Side-chain replacements in a minibinder against a ribosome-associated HPF/RaiA family protein

Target, from Bacteroidota: MKIQFNTDKTIIGDERHEDFFTSQIATELDRFQSHISRIEAHLSDENGKKKGIGDMRCLLEARIEGKQPIAVSFQANTMEQAVSGALEKLKASLNTIIGHMQNH

Starting binder: QNFAFLWLLFKRLDSFSLSFLRAFRDVLEEYAEELPPGDPRAEELRSIIAELDEVIALGDNFKKDPEFQRVKQRIKDFLEANQ

A model of the two together, with the target as the first chain:
């Protein structure tokens, strides 16, 4: 499973953030990894100047062997919450499409 | 409001799957809903969304249709005008 992480220049260019979220995506999607060829993640701070307003957005696209790709998005107050919310949406879709591989 | 996420996604436009295009359309709608009532940018976004919905309806061959190139240009023009 290949993970491509994209961000805009308004996100602090900290390679630790990219490595952290790439590892989180890989870990949380590990049970689907045999079906997923590629994940594209897009993360942006929409308005980093506003205080107290949720303005982080994340889009995840999963390319699945033999099936249509899945794309989901989620908006939240923090980078962590935006990525986690998008991952939860993606896992729900993957469970539906790939079935209940983890019932055991 | 800087539309930074739309620029990030737009840079990937030629790599869009149909599912990505639908998600992009939903993000445009979120931006339109966040703008003040009567804002001309919201009307332009809704017009773009309507054209995008026609492109989405073409199915997996949407990239071959000239309407896709036209809506791409409208999105680009909107983003450039609102930087």
């Amino acid at each position: 499973m290949k993970i491509q992480f994209n961000t805009d220049k308004t996100i602090i260019g900290d390679e630790r953030h990219e490595d952290f979220f790439t590892s989180q995506i890989a870990t949380e999607l590990d049970r689907f990894q045999s079906h997923i060829s590629r994940i594209e993640a897009h993360l942006s701070d929409e308005n980093g100047k506003k205080k107290g307003i949720g303005d982080m957005r994340c889009l995840l696209e999963a390319r699945i062997e033999g099936k249509q790709p899945i794309a989901v998005s989620f908006q939240a107050n923090t980078m962590e919450q935006a990525v986690s919310g998008a991952l939860e949406k993606l896992k729900a879709s993957l469970n539906t499409i790939i079935g209940h591989m983890q019932n055991h | 409001q800087n539309f930074a996420f739309l620029w990030l996604l737009f840079k990937r436009l030629d790599s869009f799957s149909l599912s990505f295009l639908r998600a992009f359309r939903d993000v445009l709608e979120e931006y339109a809903e966040e703008l003040p009532p009567g804002d001309p940018r919201a009307e332009e976004l809704r017009s773009i969304i309507a054209e995008l919905d026609e492109v989405i309806a073409l199915g997996d061959n949407f990239k071959k249709d000239p309407e896709f190139q036209r809506v791409k240009q409208r999105i680009k023009d909107f983003l450039e005008a609102n930087q």

The site lay across the target's strands, around H42, S44, R57, L59 and E61, with loop residues E46 and P69 at its edges. The binder approached it with two helices and the loop between them. All structures and outcomes described here were computed, and none was measured experimentally. Each design was built on and compared with the reference, the best design up to that point.

Design 1, F20V/D60S, was predicted to bind more tightly than the starting binder. In helix 2, F20 had rested against target H42, L59 and E61, whereas the smaller valine met E61 and A71. Loop residue 60 gave up a marginal contact with target Q68, and binder Y31 gained a hydrogen bond to target R57. Neither replacement could be credited alone, and both were carried forward in the new reference.

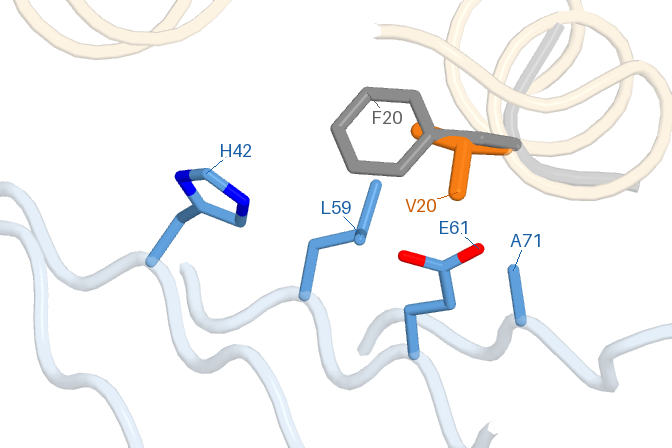
F20V beside target H42, L59, E61 and A71, with the old side chain in gray, the new one in orange and target residues in blue. These views use one predicted model apiece and draw its polar contacts as dashes; the description keeps to bonds found in a majority of the models.

Design 2, Q1T/V27M, ranked lower. The binder's N-terminal Q1 had only grazed target E46 and R57, as V27 in helix 2 had grazed S73. The variant could not be placed reliably on the target, and those faint contacts did not explain why.

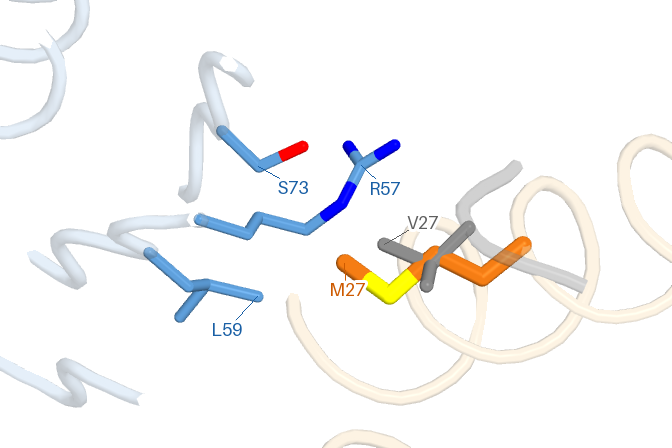
V27M with target R57, L59 and S73.

For design 3, F5D/E34I, the predicted binding was far weaker, and the pose was uncertain. In helix 1, F5 had lain across target H42, S44, R57, C58 and L59, while E34 in helix 2 had formed a salt bridge with R57. A short, charged aspartate would probably be a poor substitute for a ring covering so much surface, although the salt bridge was removed at the same time.

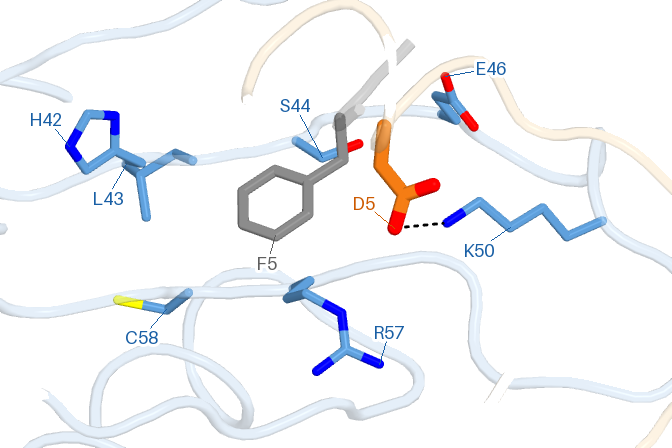
F5D with target H42, L43, S44, E46, K50, R57 and C58.

Design 4, L8S, ranked much lower and had no dependable placement. This helix 1 leucine had nestled against target N6, T7, H42 and L43. Serine presumably lacked the nonpolar bulk to cover that patch, and it also favors helices less than leucine does.

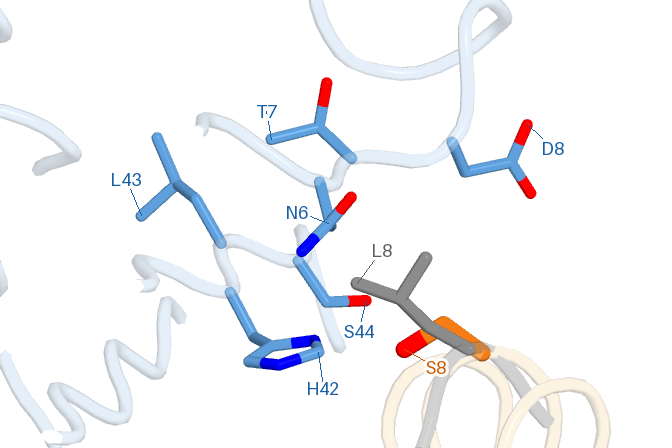
L8S with target N6, T7, D8, H42, L43 and S44.

Design 5, F5Y/A23P, was predicted to bind far more weakly, again with an unresolved pose. Tyrosine added a hydroxyl to the closely surrounded ring at binder position 5. Proline, which tends to break helices, entered helix 2 where A23 had touched target A71. Either could have been responsible.

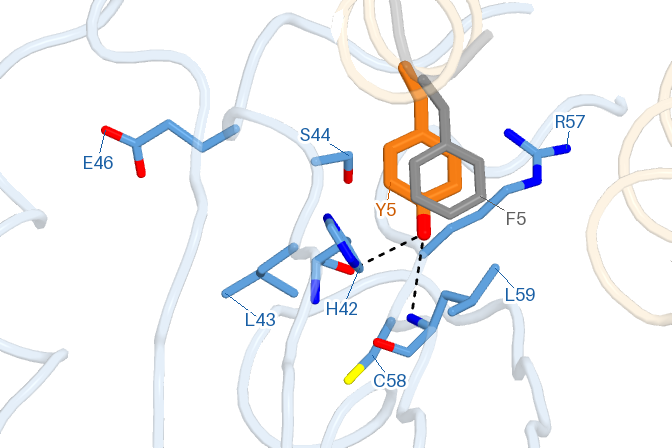
F5Y with target H42, L43, S44, E46, R57, C58 and L59.

E34I alone, design 6, ranked lower. The glutamate had paired with target R57 and hydrogen-bonded to Q75, while isoleucine made no lasting contact, and binder L8 lost touch with target L43. The acid's polar contacts apparently outweighed its proximity to the like-charged target D55. The larger drop in design 3 suggested that F5D had added a penalty of its own.

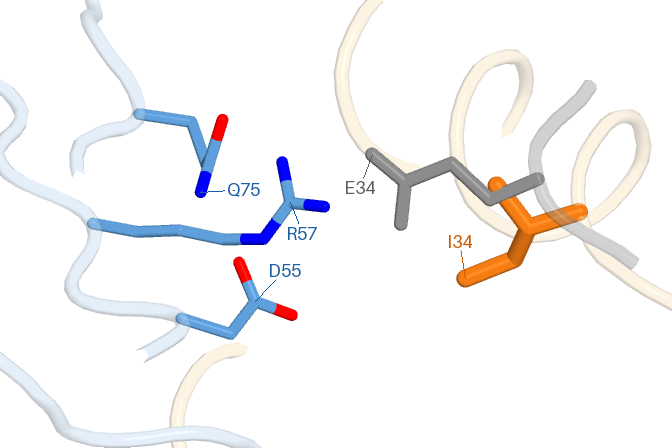
E34I with target D55, R57 and Q75.

Design 7, Q1R/V27K, ranked far below the reference and yielded no trustworthy pose. Both binder positions had been only lightly engaged. The new positive charges may have been unwelcome near target R57, but this remained conjecture.

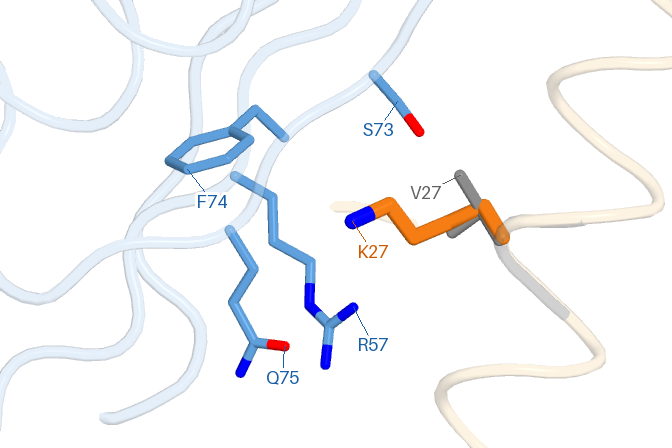
V27K, laid onto the earlier design's pose, with target R57, S73, F74 and Q75.

Weaker binding was predicted for design 8, F3H/S19I. Binder residue 3, in the N-terminal loop, kept its backbone hydrogen bond to target E46. In helix 2, isoleucine touched target P69, I70 and A71 but could not reproduce the serine's hydrogen bond to the P69 backbone. The salt bridge from binder E30 to target R57 also disappeared, so the wider nonpolar contact may have been a poor exchange for polar ones.

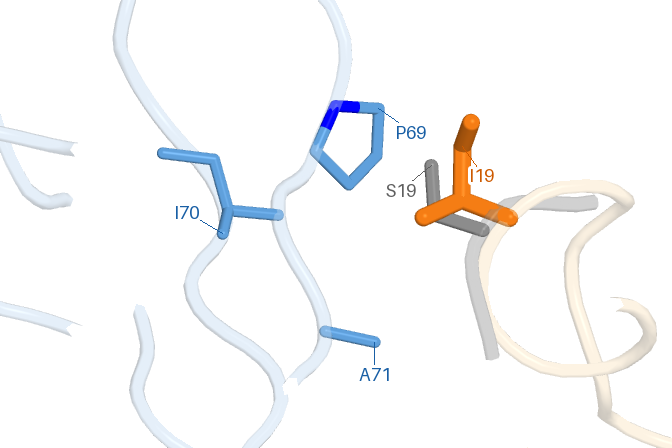
S19I with target P69, I70 and A71.

Design 9, F5W/L9I, ranked lower. Tryptophan retained target S44, R57 and L59 and hydrogen-bonded to the R57 backbone, but lost H42 and C58. Also in helix 1, isoleucine kept target H42 but lost the leucine's contact with L59. Binder F16, V20 and V27 found new contacts, while Y31 and E34 lost their interactions with target R57, suggesting that the altered shapes had shifted the interface.

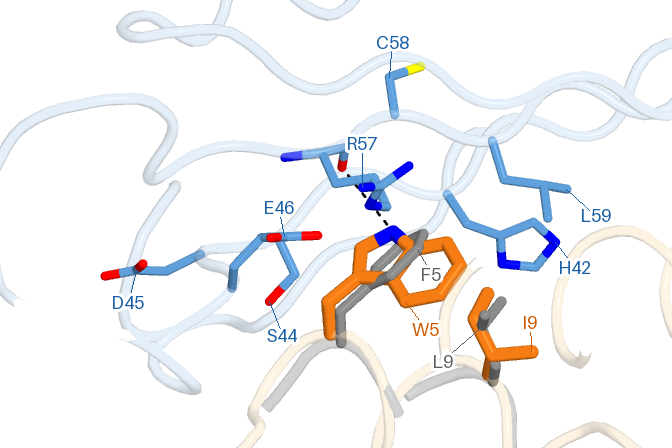
F5W/L9I with target H42, S44, D45, E46, R57, C58 and L59.

Design 10, N2L/S17K, was expected to bind much more weakly, and its position on the target was uncertain. Both were binder loop residues, with N2 hydrogen-bonded to the backbone of target E46 and S17 to target E61. Leucine has no side-chain donor, and lysine, despite complementing the charge of E61, may have been too long to stand in for serine.

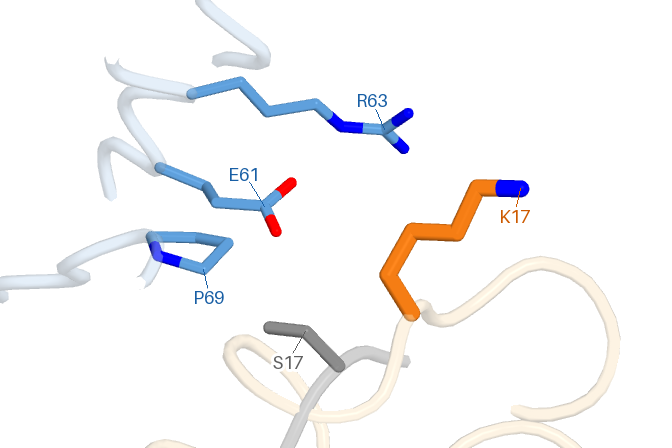
S17K with target E61, R63 and P69.

With R12Y, design 11 ranked higher and became the reference. The helix 1 arginine had touched target N6, and tyrosine kept that contact while adding H42. Binder V20 also reached target L59, although Y31 lost its hydrogen bond to R57. A neutral aromatic ring plausibly suited the surface beside the histidine better than a flexible cation did.

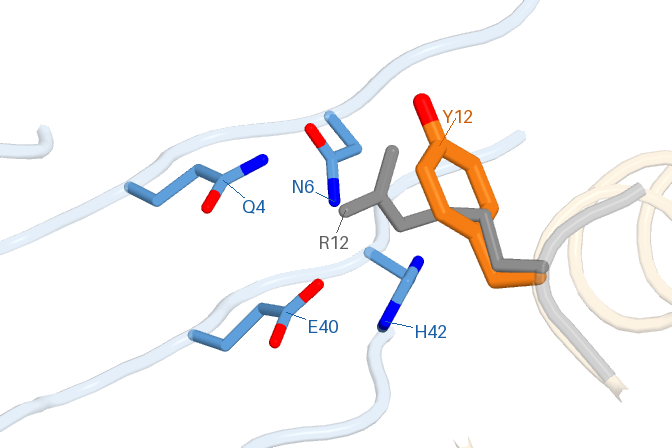
R12Y with target Q4, N6, E40 and H42.

Design 12, F16G/V27L, was predicted to bind more tightly. Loop residue F16 had made no persistent contact, and glycine only brushed target E61 and R63. Leucine at binder position 27 reached target R57, whose long side chain offers some nonpolar surface. Binder Y12 moved from target N6 toward E40 and E61, hydrogen-bonding to the latter, while hydrogen bonds from binder N2 and F5 to target E46 and S44 were lost. Glycine may have let the loop settle, though its share of the gain was not separable. Both replacements joined the reference.

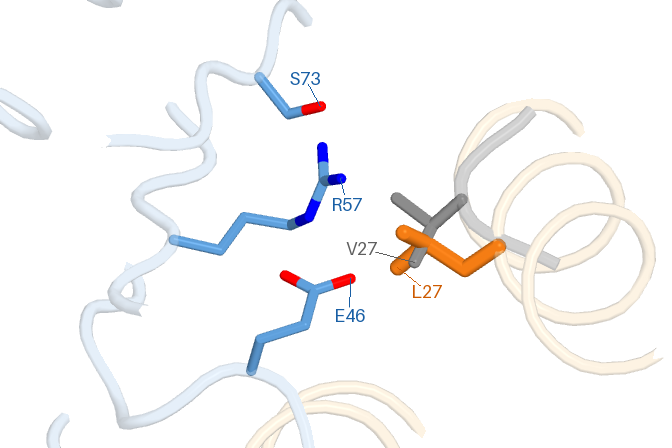
V27L with target E46, R57 and S73.

Design 13, A4S/A23L, ranked far lower. Serine in helix 1 stayed as loosely engaged near target D8 and D45 as alanine had been. In helix 2, A23 had just skimmed target L59, whereas leucine pressed against L59, A71 and V72. Binder S19 switched its hydrogen bond from the backbone of target P69 to that of A71, and Y31 no longer lay against target E46.

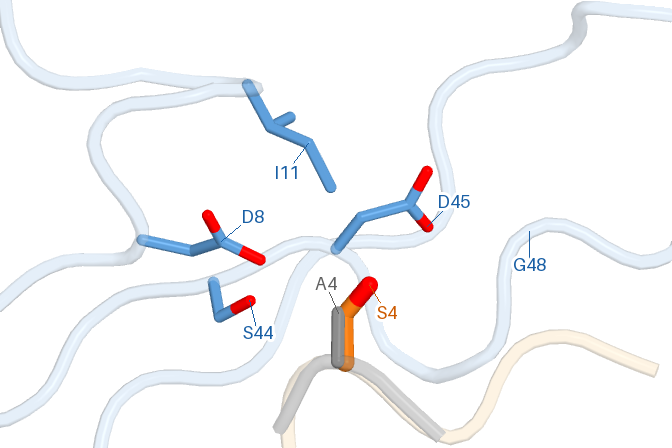
A4S with target D8, I11, S44, D45 and G48.

A23L alone, design 14, was also predicted to bind far more weakly, so this replacement was sufficient for a large loss. Leucine made the same added contacts, but binder F5 lost target H42, and binder L8 lost N6 and L43. The extra bulk probably propped the binder away from the surface under helix 1.

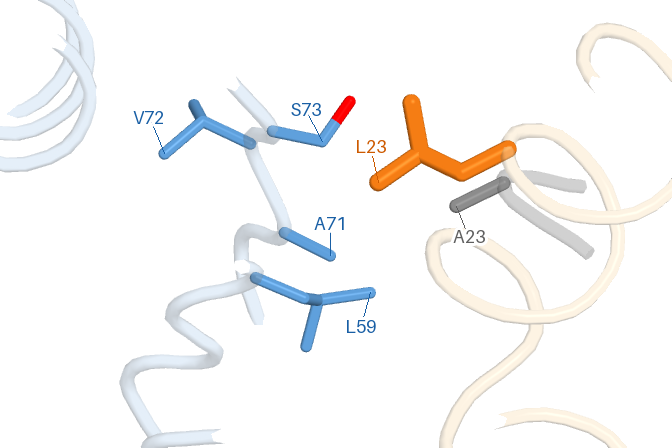
A23L with target L59, A71, V72 and S73.

Design 15, Y12N/V20L, ranked much lower. Binder Y12 had spanned target E40, H42 and E61, with hydrogen bonds to E61 and R63, and the shorter asparagine retained only H42. Binder residue 20 traded target E61 for L59. Hydrogen bonds regained by binder N2, F5 and Y31 did not compensate. Losing the tyrosine's reach was a likely cause, but the leucine may have contributed.

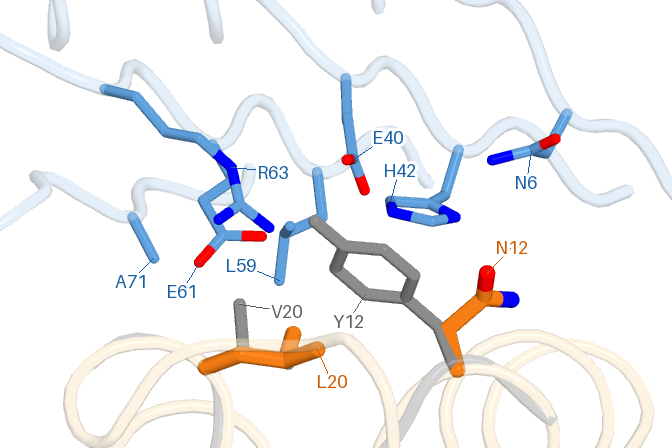
Y12N/V20L with target N6, E40, H42, L59, E61, R63 and A71.

Design 16, A4R/L8N, was predicted to bind more weakly. Where alanine had hardly engaged the target, arginine formed salt bridges with D8 and D45 and a hydrogen bond to T10. Asparagine, however, gave up the leucine's contacts with target N6, T7, H42 and L43. As with L8S, a polar residue here probably cost nonpolar contact, which may have masked any benefit from arginine.

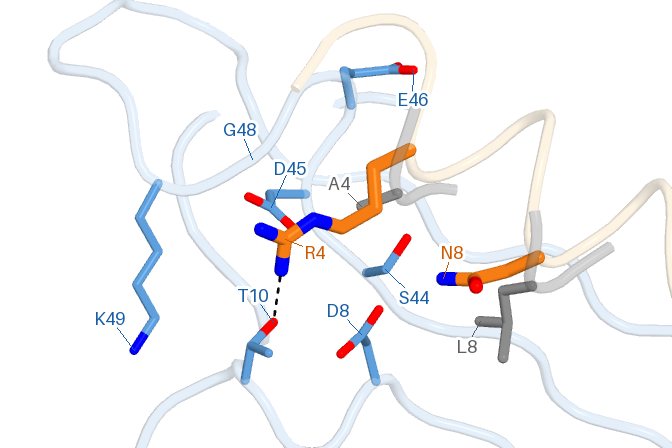
A4R/L8N with target D8, T10, S44, D45, E46, G48 and K49.

Design 12 was the best overall, carrying R12Y/F16G/F20V/V27L/D60S. It ranked far higher than the starting binder, and its interface was predicted with confidence.

Final binder: QNFAFLWLLFKYLDSGSLSVLRAFRDLLEEYAEELPPGDPRAEELRSIIAELDEVIALGSNFKKDPEFQRVKQRIKDFLEANQ

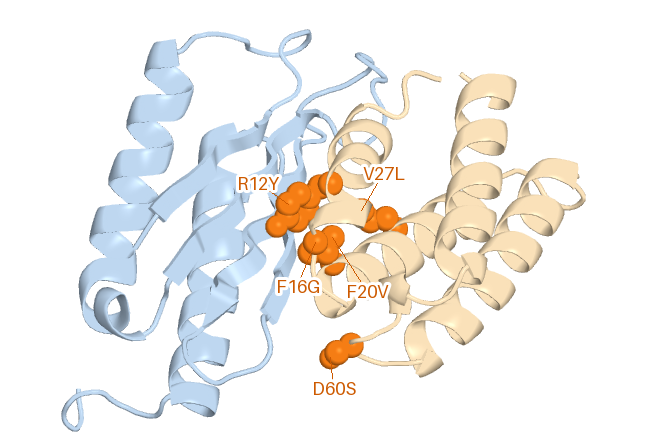
The final complex, with the target in pale blue, the binder in pale orange and side chains that differ from the start as orange spheres.

Overall, the predictions favored a nonpolar helix 1 face, with binder F5, L8 and L9 covering the target around H42, S44 and L59, and the aromatic Y12 extending to target E61 and R63. Preferred designs kept small hydrogen-bonding serines at binder positions 17 and 19, facing target E61 and P69, alongside G16 and V20. Around target R57 they carried binder L27 and Y31 and the acidic E30 and E34, although several of these preferences rested on paired replacements or modelled contacts alone. The clearest changes to avoid were shrinking binder L8 to a polar residue, replacing E34 with a nonpolar one and enlarging A23, where added contact came with much weaker predicted binding.